Interviewer: A lysine stands out from a helix of our target, an FBD domain-containing protein from Fabaceae. The target reads: MENLGFKVYNLLAQIREVERLKLLFYKVLMHVSDIFSHLPAFGRLASLQLNEVTGEALLNILHNSPFLNTLVLKNGVSELNKDVLTSASVPQCFQSSLRVFQFKEFNVHEHELLLLKFVMANAKVLEKMTIHTAFWLRYSDTDMEKVKEQILSFPKCSDFVMIQLSNVNSC

The starting minibinder, 74 residues long, reads: MLREITEAEYDALINDPSAQLLMSAEDGGRVLVYVVERDGEQHLIVRKKDGTFWVLGDISSPDFDPSEISKLFN

Here is the predicted structure of the unmutated complex.
Amino acid sequence: MENLGFKVYNLLAQIREVERLKLLFYKVLMHVSDIFSHLPAFGRLASLQLNEVTGEALLNILHNSPFLNTLVLKNGVSELNKDVLTSASVPQCFQSSLRVFQFKEFNVHEHELLLLKFVMANAKVLEKMTIHTAFWLRYSDTDMEKVKEQILSFPKCSDFVMIQLSNVNSC
Amino acid sequence: MLREITEAEYDALINDPSAQLLMSAEDGGRVLVYVVERDGEQHLIVRKKDGTFWVLGDISSPDFDPSEISKLFN
């Protein structure tokens, strides 16, 4: 029983000393499996860029990246439920090292808001959070000022974080 | 099966219409991994940090040995 997701896992296991990692195509990693629960520790990983990821896969990678400084989600997060976040321990990088977080292709979905809330509540040293809206929100009646107020009302454990919400693609 | 290739062969493979960049990593050198698909076969096209180029596949085969991936990075 082999698939591309398992082969990507084996690749990740071989590059544990990586400092900067971009995973640009891993739709195959959308399968719900235990593969990510067995990731090696990325003891040197400082910068992580993901094109597409589930909430569970993201949390597993974060738990294995204790010194991560910069996280970029180029295509948001595809799914995440409250039970996953409720049962998750806070990644070590949130306590000590995560300073920059970018969330691109934001669609104002509940699972996306849950992730933003989790990051804001737990990333103690976060300096910058940038949220870029999905292109098609320009054609919707969504009240983005109300969405911005909602996000800014989330509990923040970092008093010095700059939070930017942009209605333009990938600015 | 793991096979070293020339830079010209690498360039041709990564410019195949099916080629997709799967991973880019930096750890004192640059590692790039593409996947190329032809006729139901999947091959990994790899640039290692030492500047050498490799092909691994067919990785979709039921007989594929995942330890071949470990050989790339030993």

How do they meet?

Designer: That lysine, the target's K7, touches the binder's I59, F64 and I69. The binder's second helix lies against the target's L11, Q14 and I15, and its first strand pairs with the target strand around K22. Every structure and shift in binding here is computed, and none is measured.

Interviewer: The first step combines Q20→V, A25→D, E37→D and S70→T. In the binder, Q20 rests on the target's F25, A25 grazes I15, V18, R20 and L21, E37 has no steady partner, and S70 hydrogen-bonds to Q14. Is the variant predicted to bind less well?

Designer: Yes, less well, and no reliable pose emerges. A charge at 25 may sit badly among mostly greasy neighbors, but no single change can be blamed. The start remains the parent, our best design so far.

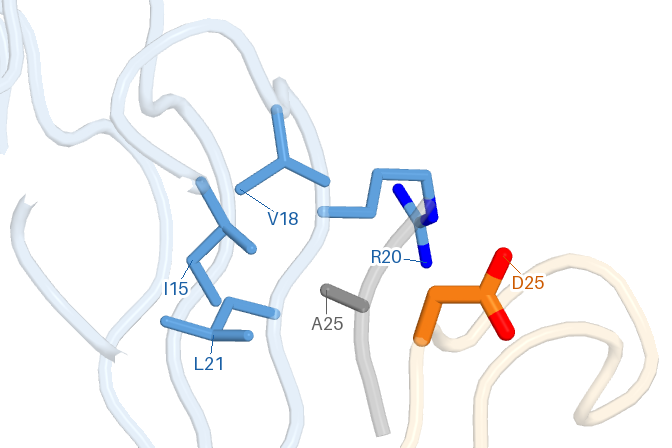
A25→D near the target's I15, V18, R20 and L21, with the old side chain gray, the new one orange and target residues blue. Here and below, any dashes link polar atoms that lie close in one sampled model; the text follows the consensus of the predictions, so the two can differ.

Interviewer: The binder's S24 pairs backbones with the target's K22 and touches its side chain. What does S24→E do to predicted affinity?

Designer: Raises it. Glutamate keeps the pairing and adds a salt bridge to K22, the likely reason. The binder's M23 and V33 also settle against the target's L11. This becomes the parent.

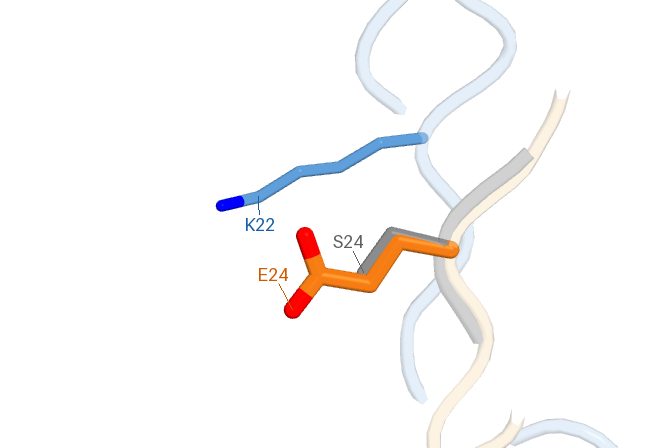
S24→E beside the target's K22.

Interviewer: Take D27→N, F64→Y, S70→Y and F73→N together. On the target, D27 touches V18, F64 meets K7, S70 now only brushes Q14, and F73 covers L11 and Q14. Would these disrupt binding?

Designer: Yes, modelled binding suffers. N27 hydrogen-bonds to the target's E17 backbone, Y64 stays on K7 and Y70 reaches Q14, but N73 lets go of L11. Losing that hydrophobic cover is one possible cause. The parent stays.

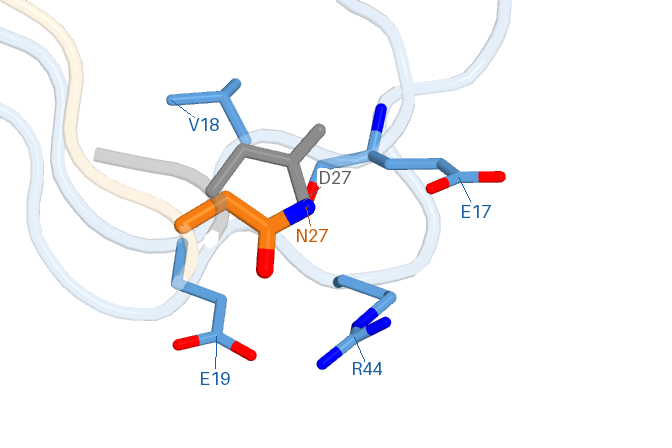
D27→N with the target's E17, V18, E19 and R44.

Interviewer: And S70→T alone, where serine skims the target's Q14? Is it expected to bind less well?

Designer: No, about as well. Threonine sits more snugly against Q14, apparently to little benefit, and the parent keeps its serine.

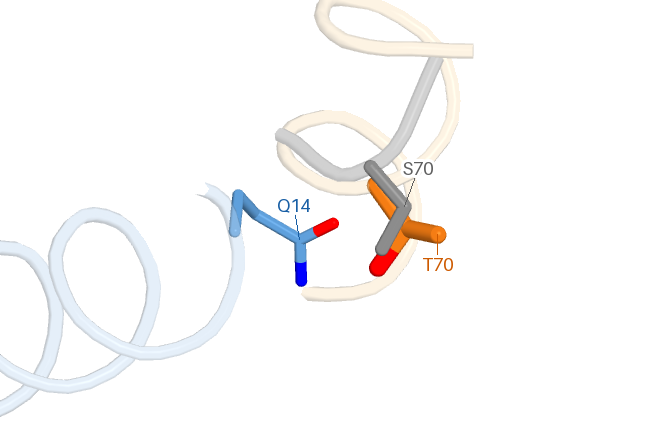
S70→T beside the target's Q14.

Interviewer: Now L21→E, Y34→W, P66→L and S70→T. The binder's L21 lies on the target's L24, P66 on F6 and S70 lightly on Q14, while Y34 has no regular contact. What happens to predicted affinity?

Designer: It rises sharply, and all four carry forward. E21 still touches L24, L66 rests on K7, T70 grazes N10 and Q14, and W34 has no steady partner. The binder's D27 gains a salt bridge to the target's R44, though it also nears the like-charged E19. Leucine may suit the helix better than proline, but the credit belongs to the group.

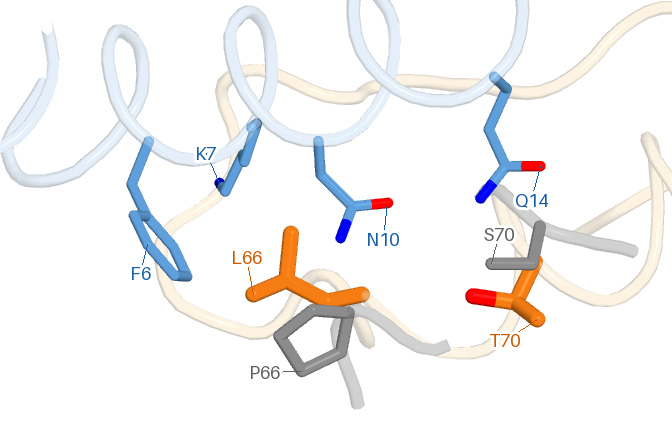
P66→L and S70→T with the target's F6, K7, N10 and Q14.

Interviewer: Consider L22→E, V33→F, I59→E and S60→A. The binder's L22 pairs backbones with the target's L24 and leans on F25, V33 touches L11, I59's backbone bonds to K7, and S60 brushes L4 and K7. Would these disrupt binding?

Designer: Yes, severely, in the prediction. E22 keeps the pairing and F33 reaches L11 and I15, but positions 59 and 60 lose the target. Releasing K7 may hurt, as may putting a charge against F25. None is kept.

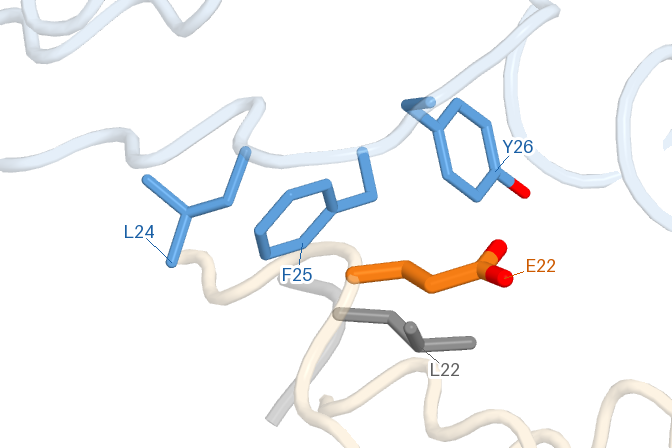
L22→E with the target's L24, F25 and Y26.

Interviewer: K71, in the binder's second helix, makes no lasting target contact. Does K71→R bind less well in the model?

Designer: Yes, less well, so lysine stays. Arginine finds no partner either, and the contacts don't explain the drop.

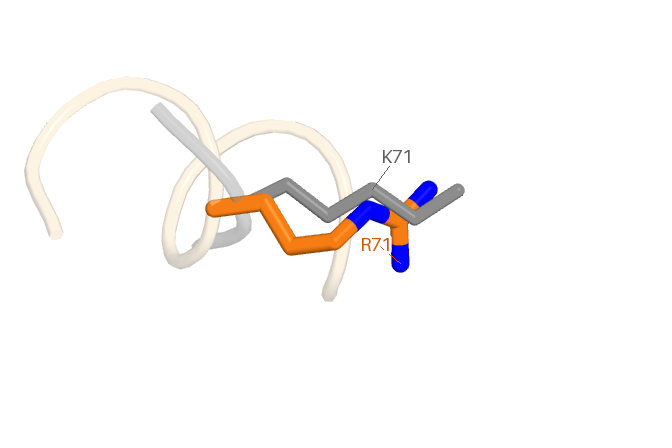
K71→R, with no target residue close enough to draw.

Interviewer: Next come E24→A, A25→M, D27→Q and G28→K. The binder's E24 forms a salt bridge with the target's K22 and D27 with R44, A25 touches V18, and G28's backbone bonds to E19. What do they do to predicted affinity?

Designer: Lower it greatly. M25 spreads across the target's L11, L12, I15, V18 and L21, Q27 bonds to E17's backbone, and K28 keeps the bond to E19. But both salt bridges vanish, which may outweigh the extra packing. The parent stands.

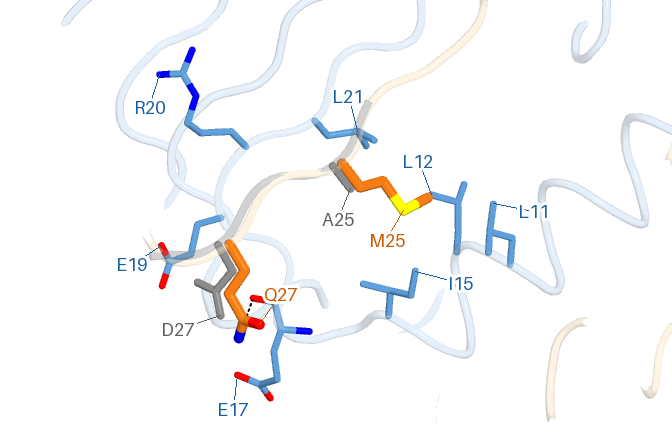
A25→M and D27→Q among the target's L11, L12, I15, E17, E19, R20 and L21.

Interviewer: V35, on the binder's second strand, just reaches the target's L11. Would V35→Y disrupt binding?

Designer: Yes, binding is expected to weaken. Tyrosine meets the target's L4 and F25, but the binder's G28, L44 and S61 lose their holds on E19, L11 and K7 respectively. The larger ring perhaps shifts the binder, so valine remains.

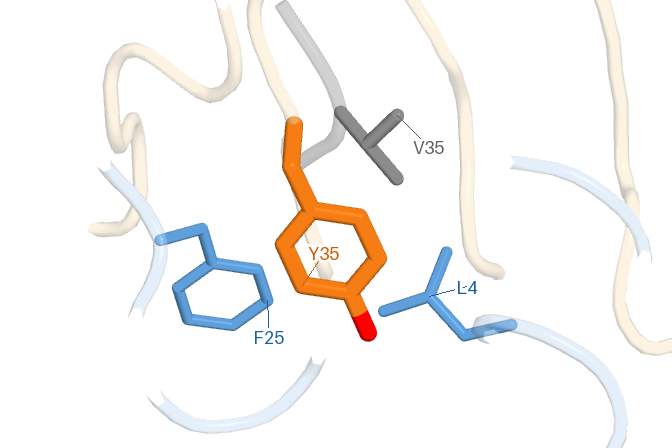
V35→Y with the target's L4 and F25, the old binder laid onto the new pose.

Interviewer: What about D27→N alone? The aspartate, at the end of the binder's first strand, touches the target's V18 and E19 and bridges to R44. Is predicted binding weaker?

Designer: Yes, much weaker. Asparagine bonds to E17's backbone, but the salt bridge goes, as do the binder's L22 contact with F25 and G28 bond to E19. The two side chains have nearly the same shape, so the charge seems to matter, even beside an acidic neighbor. We keep D27.

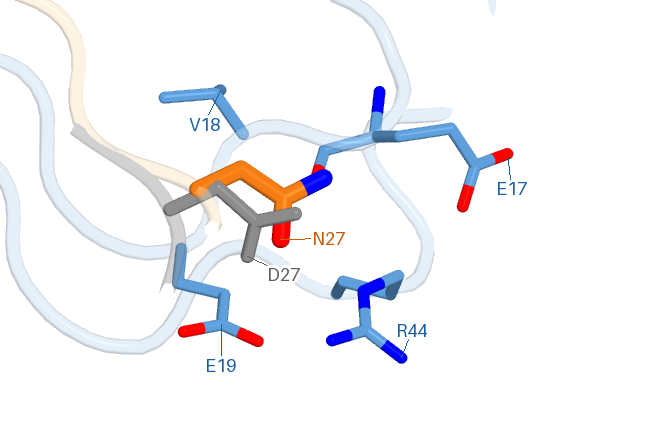
D27→N with the target's E17, V18, E19 and R44.

Interviewer: The binder's E24 meets the target's K22 through both backbone and charge. What does E24→D do to computed affinity?

Designer: Lowers it. The backbone pairing survives, but the salt bridge is lost, along with D27's bridge to the target's R44. Aspartate is one carbon shorter and probably cannot reach K22's charge comfortably. Glutamate stays.

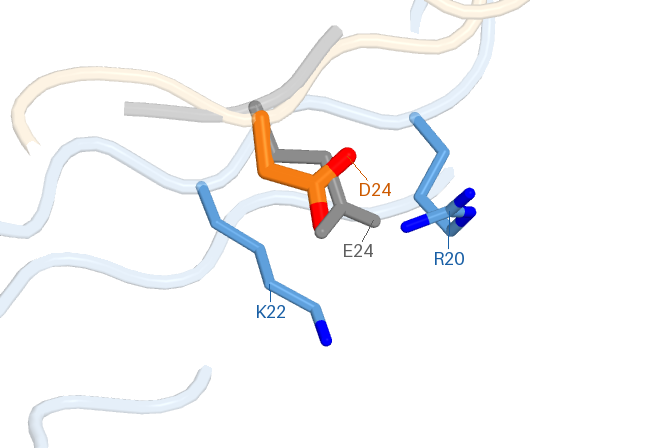
E24→D with the target's R20 and K22.

Interviewer: Suppose we combine E21→Q, K49→E, F64→L and T70→V. On the target, E21 touches L24, F64 meets K7 and T70 skims N10 and Q14, while K49 holds nothing. Would binding be disrupted?

Designer: Yes, the predicted loss is large, and the parent stays. Without a trustworthy pose, there are no contacts to tell the changes apart.

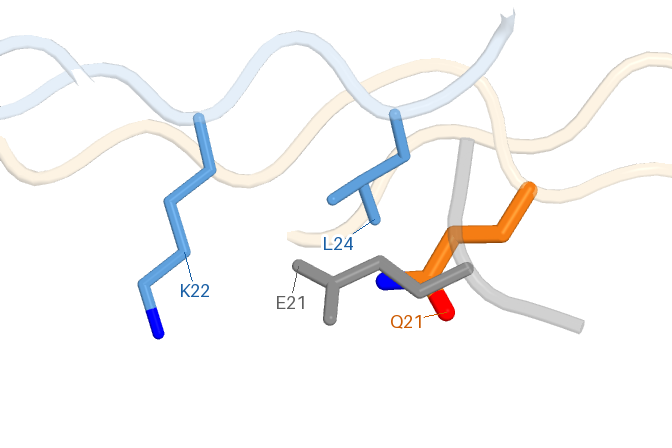
E21→Q with the target's K22 and L24.

Interviewer: Then isolate F64→L, in the binder loop lying against the target's K7. Is it expected to bind less well?

Designer: Yes, far less well, so F64 remains. Leucine still touches K7, yet the binder's A25 leaves V18 and D27 leaves R44. A flat ring may cradle the lysine or brace the loop better. This change could account for much of the previous step's loss.

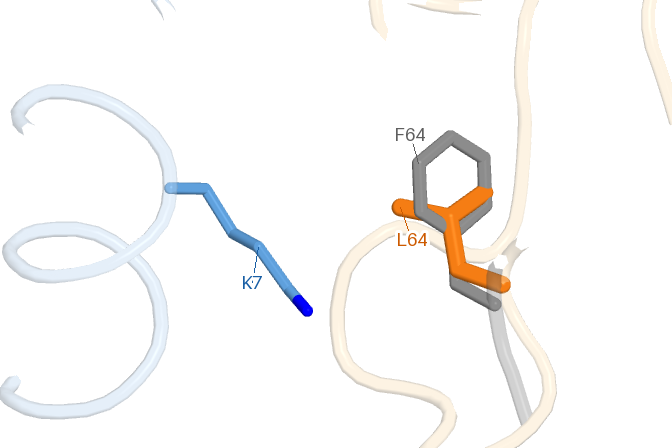
F64→L beside the target's K7, the old binder laid onto the new pose.

Interviewer: The binder's E26 makes backbone bonds with the target's E19 and R20 and lies along R20's side chain. What does E26→K do to predicted affinity?

Designer: Lowers it steeply. Those contacts persist, but the binder's G28, L44 and S61 lose theirs. A positive charge beside the arginine probably repels it. The parent is unchanged.

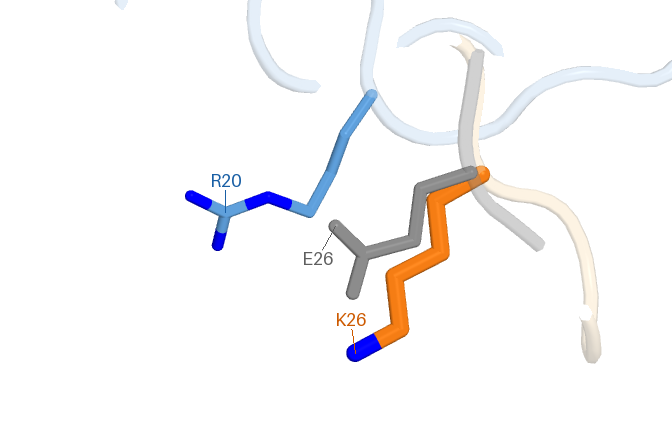
E26→K beside the target's R20.

Interviewer: Would L22→P disrupt binding? That binder leucine pairs backbones with the target's L24 and rests on F25.

Designer: Yes, badly, by the prediction, and no dependable pose is found. Proline lacks a backbone amide hydrogen and fits strands poorly, so it probably breaks the pairing. Leucine stays.

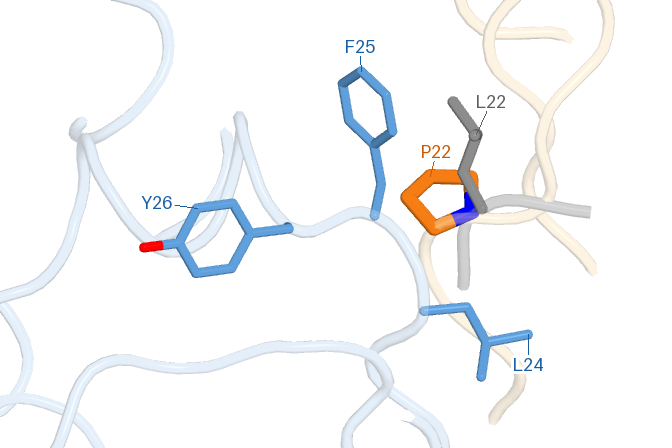
L22→P with the target's L24, F25 and Y26.

Interviewer: V33, on the binder's second strand, sits against the target's L11. Is V33→R predicted to bind less well?

Designer: No, far better, and it becomes the parent. Arginine has no steady target contact, so the effect looks indirect. The binder's D27 now touches the target's I15, bonds to R16's backbone and escapes the like charge of E19, though E26 moves near it. The interface may be reseating, but the contacts don't fully explain the gain.

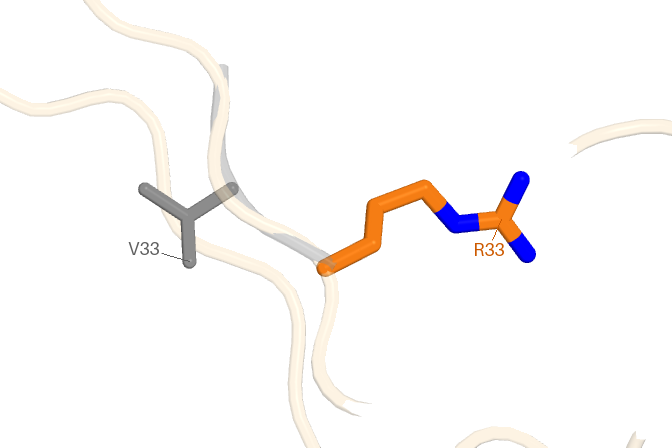
V33→R, the old binder laid onto the new pose, with no target residue close enough to draw.

Interviewer: Which design comes out best overall?

Designer: That one, carrying L21→E, S24→E, V33→R, Y34→W, P66→L and S70→T. Its modelled interface is confident, and it is predicted to bind far better than the start. It reads: MLREITEAEYDALINDPSAQELMEAEDGGRVLRWVVERDGEQHLIVRKKDGTFWVLGDISSPDFDLSEITKLFN

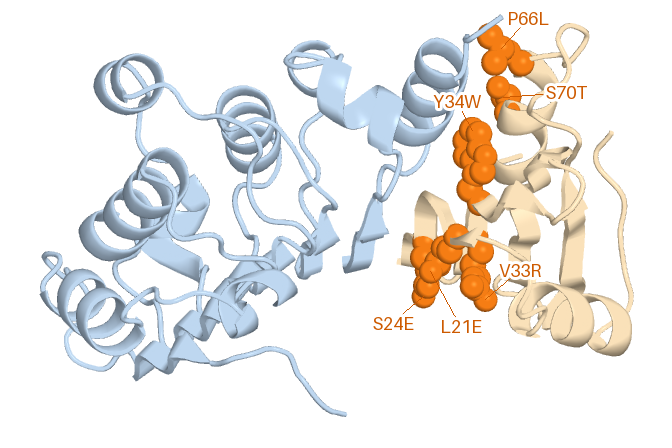
The final complex, target pale blue and binder pale orange, with side chains that differ from the start as orange spheres.

Interviewer: So what does this target want from a binder?

Designer: The predictions favor an acidic strand paired with the target's own through binder positions 22, 24 and 26. In the final model, E21 and E24 form salt bridges with the target's K22, E26 forms one with R20, and D27 grips the backbone from R16 to V18.

Beside that strand, they favor hydrophobic cover. The binder's M23, W34, L44, I69 and F73 gather on the target's L11, with L22, M23 and W34 on F25. The target's K7 lies against F64, L66 and W34 and bonds to the backbone at 59 and 61. Position 33 does better with arginine than valine, despite holding nothing directly.

The models argue against proline at 22, a shorter acid at 24, a positive charge at 26, a neutral amide at 27, a bulky ring at 35, arginine at 71 and leucine in place of the ring at 64.